A glycine, with no side chain to shield its backbone, lies in a surface loop of the target, a putative transcriptional regulator from Pseudomonadota. A nanobody was modelled against this loop and the nearby helices, then altered one swap at a time. None of these nanobodies was made or assayed, and every structure and outcome is a prediction.

Target sequence: MSTNEQIAALSRSEIDIGFVHPPLGTDERLDVRDYPAEDLIAVLPDDRQTHGVTLADIARHGLIMFPAAQGPALHAHIMDTFTKAGLDVQIVQEATRALTMLSLVSAGLGAALLPRSTQRLMFRGVRYAPITDVSLPAWPLAVITKRRPRPTIVDSVWKLLVQT

Starting nanobody: QVQLQESGGGLEQPGGSLRLSCATSGVDFSLVSIGWYRQAPGKQRELVATFNSGGITYYADFVEGRFTISRDNAKNTVYLQMNGLRPEDTAVYYCHAKIRLRGDDELHNYWGQGTQVTVSS

Structure prediction before any mutation:
Amino acid sequence: MSTNEQIAALSRSEIDIGFVHPPLGTDERLDVRDYPAEDLIAVLPDDRQTHGVTLADIARHGLIMFPAAQGPALHAHIMDTFTKAGLDVQIVQEATRALTMLSLVSAGLGAALLPRSTQRLMFRGVRYAPITDVSLPAWPLAVITKRRPRPTIVDSVWKLLVQT
Amino acid sequence: QVQLQESGGGLEQPGGSLRLSCATSGVDFSLVSIGWYRQAPGKQRELVATFNSGGITYYADFVEGRFTISRDNAKNTVYLQMNGLRPEDTAVYYCHAKIRLRGDDELHNYWGQGTQVTVSS
Repeated sequence: MSTNEQIAALSRSEIDIGFVHPPLGTDERLDVRDYPAEDLIAVLPDDRQTHGVTLADIARHGLIMFPAAQGPALHAHIMDTFTKAGLDVQIVQEATRALTMLSLVSAGLGAALLPRSTQRLMFRGVRYAPITDVSLPAWPLAVITKRRPRPTIVDSVWKLLVQT
Repeated sequence: QVQLQESGGGLEQPGGSLRLSCATSGVDFSLVSIGWYRQAPGKQRELVATFNSGGITYYADFVEGRFTISRDNAKNTVYLQMNGLRPEDTAVYYCHAKIRLRGDDELHNYWGQGTQVTVSS
């Protein structure tokens, strides 16, 4: 998903929180937090206790993923990582919002890849695990949301995501 | 073989109610998730509601509190109670289950045949 597509989707309330590749222009309608390097972490249903996961583990669950049109470069990079590992991962559900992805994971529909800082949410019914067999290269990332006013739950999630 | 059988579809007026049922049967398995998808003519199949074996639920935004998913373990049946029906809810509704079979670490996906829900305009 392009930066402009995410800004437009935020304006239409189609997403609540966006993850974009800087640099960003100044936009007084947005709150922005820059992430100078960004690791992704696996988010899985809380049905097993493990310290780390492999790409094969993620592929076994199926992947909950944002639509390719909303972030073509990151989407392609993630899918290429599975392909290079010889894995046929299935996208079992598309979702545009991080909270929606977390809800789907907690309901057992699949696994997701989200920024490491997402684990601060301590979302019920999921487990967070580092990916142990590959490194997804860090692209510069920023997290964006509409400047106030915004729904209370979105504001609470935003505050958790932006604290260090 | 695991089988899913839907029932309870039909024709209803706007504001009306229907209760869909999905009976599950077959070989010994552990449920990972079970729920409902729908497909309107000319549209892609979309998730309506689902829950995991521990009772954690998800409802799509368009449900807007009108539908409730539930399970009767004694009857091996999952229900979708649909209230406040709108013409936009007209679709074929499919039961879907993600399961782990005994002795198998792979996750398997099963679909029912679908049941038609029609809400007059």

Numbering is sequential along each chain and follows no antibody scheme. Each round was judged against the parent sequence, meaning the best design up to that point.

In round 1, Lys98Trp in CDR3 was predicted to destabilize the complex severely. The lysine had hydrogen-bonded to the backbone of target His61 and Leu109, whereas the variant had no reliable binding mode. A rigid indole probably could not replace a slender chain that reaches backbone carbonyls with a charged tip.

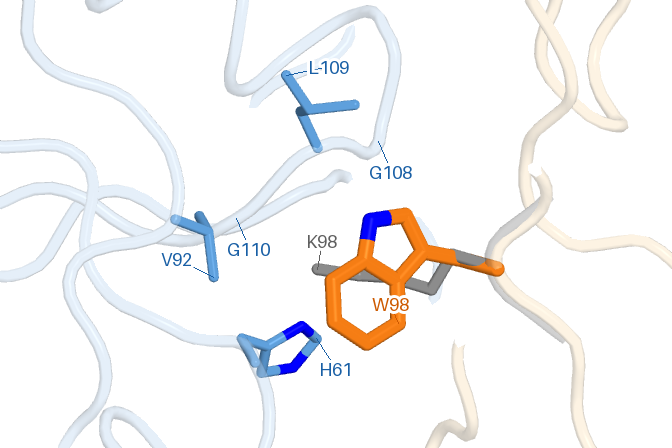
Lys98Trp overlaid on the parent's pose near target His61 and Leu109, with the old side chain gray, the new one orange and target residues blue. Here and below, any dashes link polar atoms that lie close in one sampled model; the text follows the consensus of the predictions, so the two can differ.

In round 2, the CDR1 swap Ser33Ile underperformed badly in silico. The serine had rested against target Gly108, and with isoleucine the nanobody could not be placed with confidence. A glycine lets a partner come very close, which may have left no room for a branched side chain.

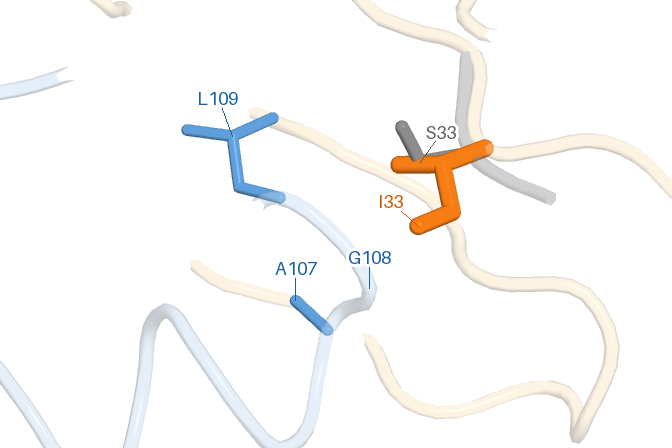
Ser33Ile overlaid on the parent's pose beside target Ala107, Gly108 and Leu109.

Round 3 brought Asp105Arg in CDR3, which underperformed in silico. The aspartate had grazed target Arg48 and Arg60, while the arginine grazed only Arg60. Such faint contacts explain little, though a positive charge near these arginines was plausibly unfavorable.

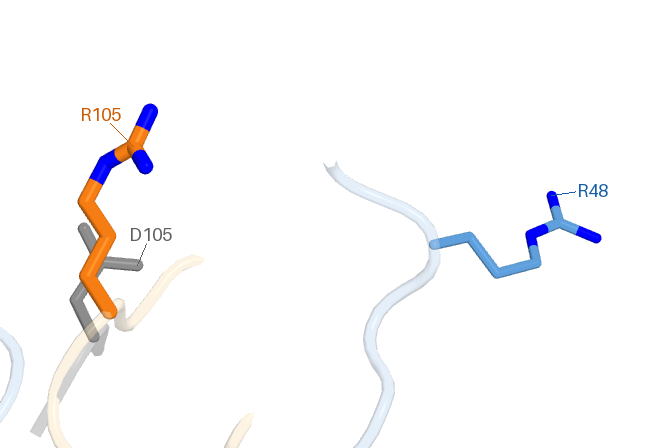
Asp105Arg with target Arg48.

Lys98Phe, in round 4, was predicted to destabilize the complex greatly. No dependable pose emerged. A phenyl ring has no donor with which to replace the lysine's hydrogen bonds to the target backbone.

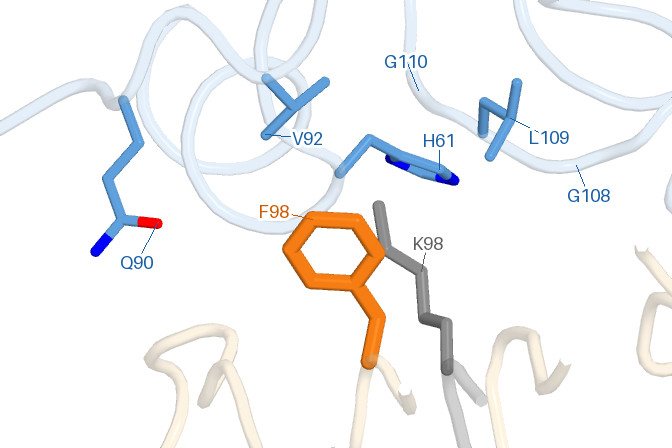
Lys98Phe among target His61, Val92, Gly108 and Leu109.

In round 5, Val32Gln in CDR1 was predicted to stabilize the complex. Valine had only packed against target Gly108. Glutamine kept that contact and hydrogen-bonded to the Gly108 backbone and to target His61, although binder Lys98 lost its bond to target Leu109. The longer, polar side chain apparently reached groups that valine could not use, and this variant became the parent sequence.

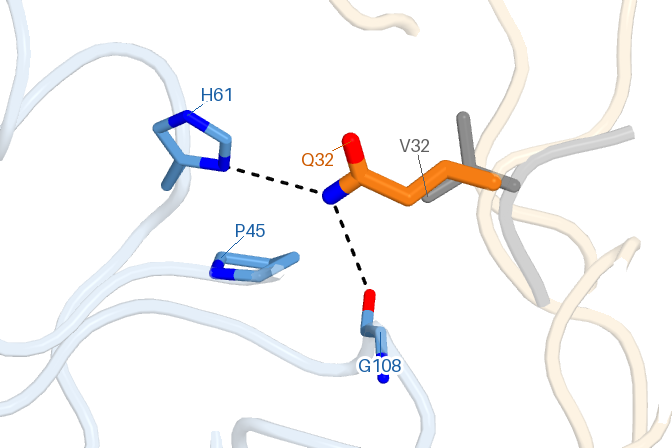
Val32Gln with target Pro45, His61 and Gly108.

Round 6 tested Ser33Phe, which underperformed by a wide margin in silico. The serine's close fit against target Gly108 gave way to an uncertain pose, again suggesting a shortage of space.

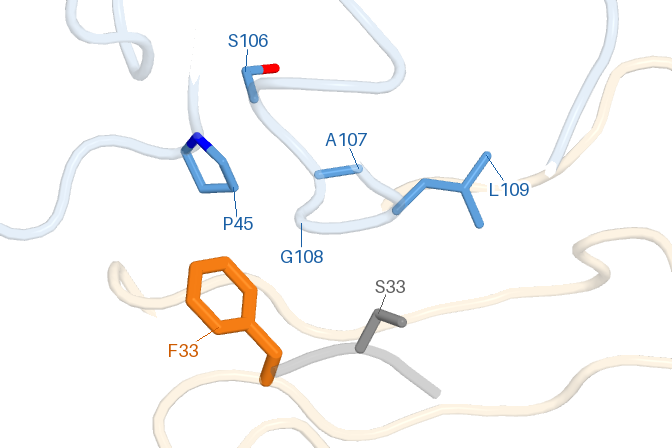
Ser33Phe beside target Ala107, Gly108 and Leu109.

Ile56Arg in CDR2, the swap of round 7, was predicted to destabilize the complex sharply. Isoleucine had packed on target Ser106, and the arginine variant found no convincing position. Losing compact packing may have been responsible, as may bringing a positive charge toward target Arg124.

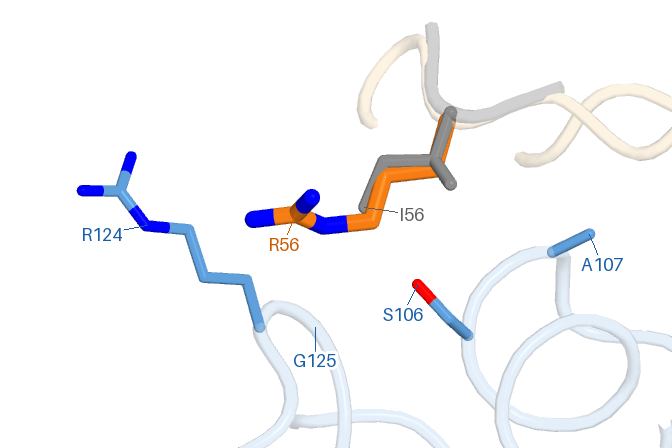
Ile56Arg near target Ser106, Ala107 and Arg124.

In round 8, Leu107Gln in CDR3 underperformed heavily in silico. The parent's leucine lay against target His61, but the glutamine variant could not be docked reliably. The two side chains are of similar size, so the loss of nonpolar surface was the likelier cause.

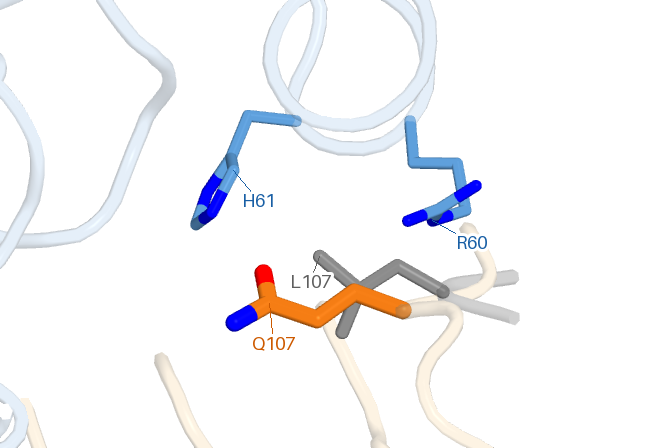
Leu107Gln with target Arg60 and His61.

With Ser33Arg, round 9 produced a large predicted destabilization of the complex. Once more there was no trustworthy pose. A long, flexible, charged side chain seemed to suit the space against target Gly108 no better than the nonpolar ones had.

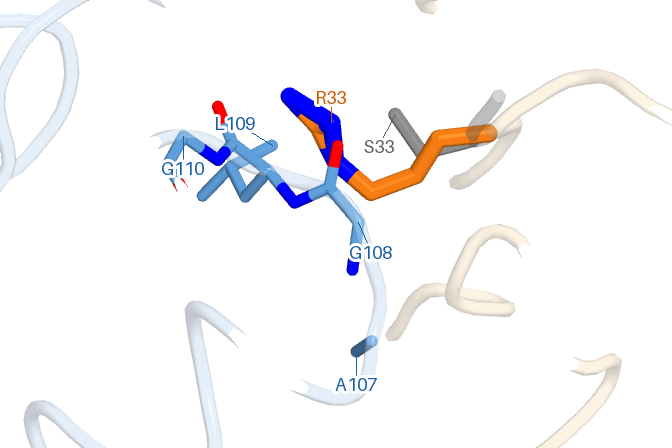
Ser33Arg overlaid on the parent's pose beside target Ala107, Gly108 and Leu109.

In round 10, Leu107Phe outperformed the parent sequence in silico. Where leucine touched only target His61, phenylalanine covered Arg60 as well, probably because a flat ring lies well against both histidine and arginine. Binder Leu47 and Thr50 gained packing on target Leu109, and Lys98 recovered its bond to that residue's backbone, while Gln32 lost its bond to target His61. The swap was carried forward.

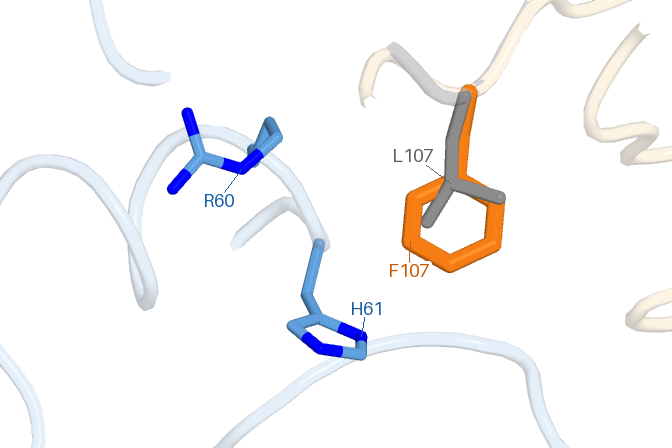
Leu107Phe with target Arg60 and His61.

Ser33Thr followed in round 11 and was predicted to destabilize the complex strongly. Threonine still packed on target Gly108 and binder Ile56 gained contact with target Ala107, but binder Gln32 no longer packed on Gly108. Even one added methyl group may have displaced CDR1, in keeping with the results for larger replacements.

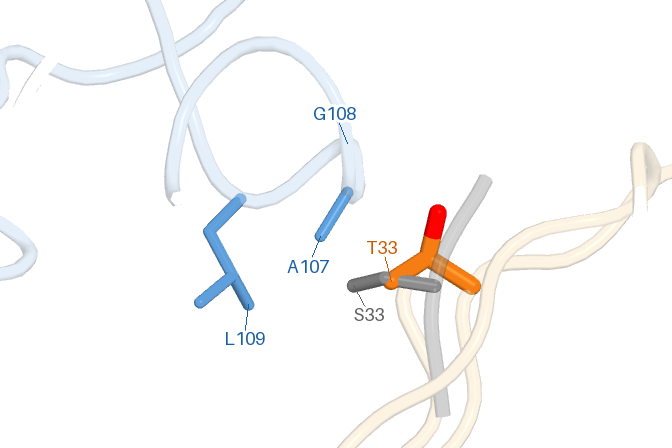
Ser33Thr beside target Ala107, Gly108 and Leu109.

In round 12, Phe107Tyr underperformed in silico. Both rings packed on target Arg60 and His61, so the contacts did not explain the difference. The hydroxyl may have been partly buried without a partner.

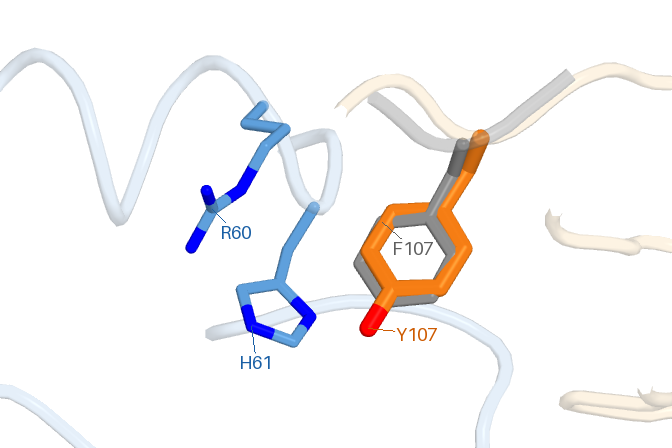
Phe107Tyr with target Arg60 and His61.

Round 13 introduced Tyr58Phe in CDR2, which left predicted stability about unchanged. Either ring packed on Thr100, Ser103 and Leu104 of a target helix, suggesting that the hydroxyl contributed little. The parent sequence kept its tyrosine.

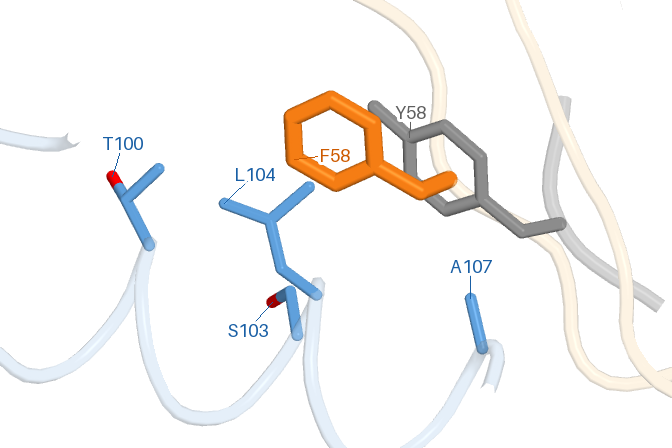
Tyr58Phe against target Thr100, Ser103 and Leu104.

Phe107Trp, in round 14, underperformed markedly in silico. Tryptophan held on to target His61 but lost the packing on Arg60. Its larger ring system presumably could not settle across both residues as phenylalanine had.

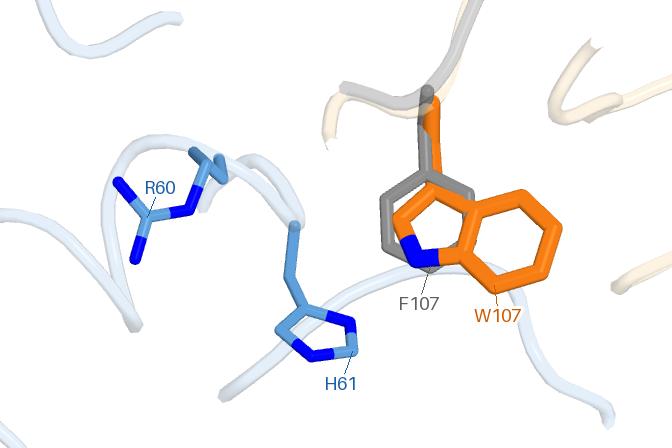
Phe107Trp with target Arg60 and His61.

In round 15, Lys98Arg was predicted to destabilize the complex greatly. Arginine preserved the charge and the hydrogen bond to the backbone of target His61, but merely packed on Leu109. The Val32Gln variant had improved despite losing the same Leu109 bond, so that loss alone seemed an insufficient explanation. Like the aromatic replacements, the broad guanidinium group may have fitted poorly in a space suited to lysine.

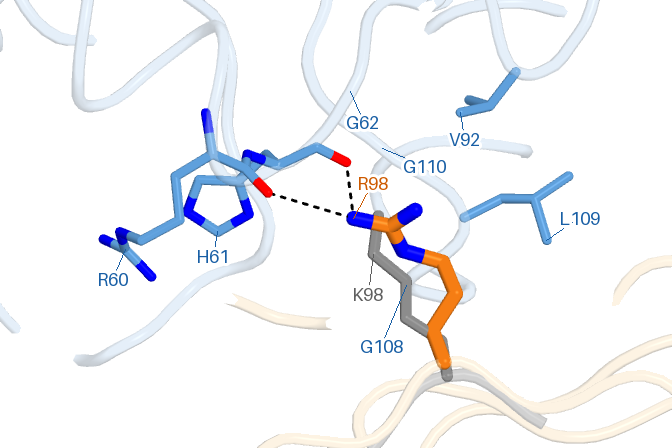
Lys98Arg among target His61, Gly62, Gly108 and Leu109.

In round 16, the CDR2 swap Phe51Met was predicted to stabilize the complex. Old and new residues alike made only marginal contact with target Ala107. Binder Ser33, however, gained a hydrogen bond to the Ala107 backbone, while Leu47 and Thr50 lost their packing on target Leu109. The benefit was probably indirect, with the flexible methionine letting neighboring loops settle differently. This variant became the parent sequence.

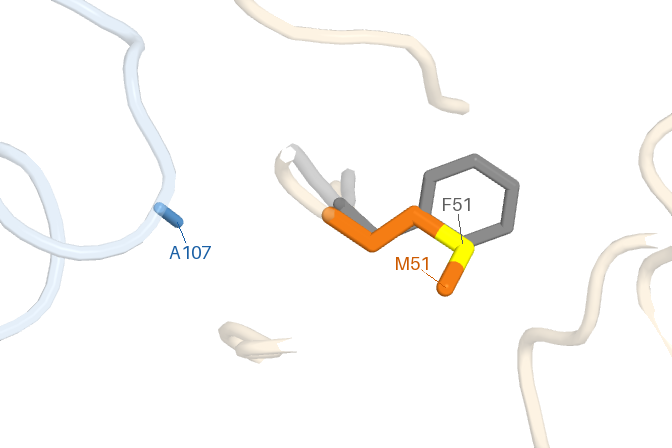
Phe51Met with target Ala107.

Round 17 repeated Tyr58Phe on the new parent, and the two performed about equally in silico. Packing on target Thr100, Ser103 and Leu104 was again preserved, and the swap was not adopted.

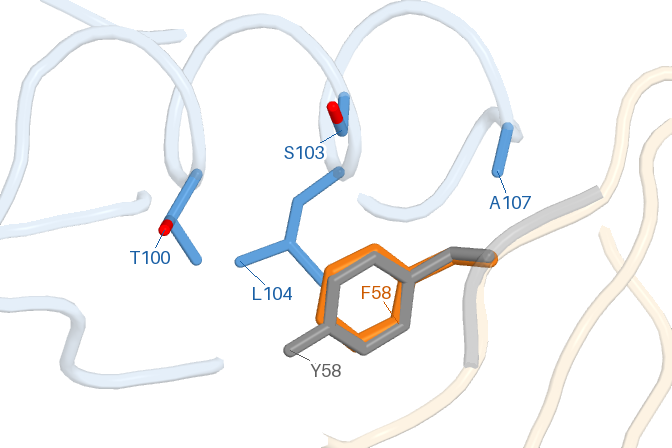
Tyr58Phe shown with target Thr100, Ser103, Leu104 and Ala107.

The best design overall was Val32Gln + Phe51Met + Leu107Phe, which far outperformed the starting nanobody in silico and had a confidently modelled interface.

Final nanobody: QVQLQESGGGLEQPGGSLRLSCATSGVDFSLQSIGWYRQAPGKQRELVATMNSGGITYYADFVEGRFTISRDNAKNTVYLQMNGLRPEDTAVYYCHAKIRLRGDDEFHNYWGQGTQVTVSS

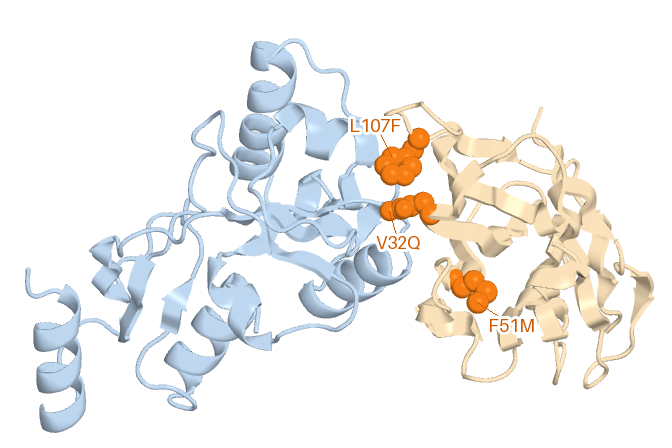
The final complex, with the target pale blue, the nanobody pale orange and the side chains that differ from the start as orange spheres.

For this target, the predictions favor a binder that fits closely along the stretch from Ser106 to Leu109 and hydrogen-bonds to its backbone. In the final model, binder Ser33 and Asn52 bonded to target Ala107, Asn52 also to Ser106, and Lys98 to Leu109 and His61. Binder position 33 favored the small serine and position 98 the slender lysine. Glutamine was preferred to valine at position 32, where it ended up packing on target Pro45 and Gly108 without its earlier hydrogen bonds.

Around this polar center, the predictions favor well-sized nonpolar side chains on the binder: phenylalanine at 107 over target Arg60 and His61, tyrosine or phenylalanine at 58 on the helix, isoleucine at 56 against target Ser106, and methionine at 51, just off the contact surface. Binder Leu47 packed on target Gln93, Glu106 lay against target Arg60, and Asp61 formed a salt bridge with target Arg97, though these binder positions, like Asn52, were never varied. The predictions argue against anything larger than serine at 33, aromatic rings or arginine at 98, polar groups or an oversized ring at 107, and arginine at 56 or 105, near the target's own positive charges.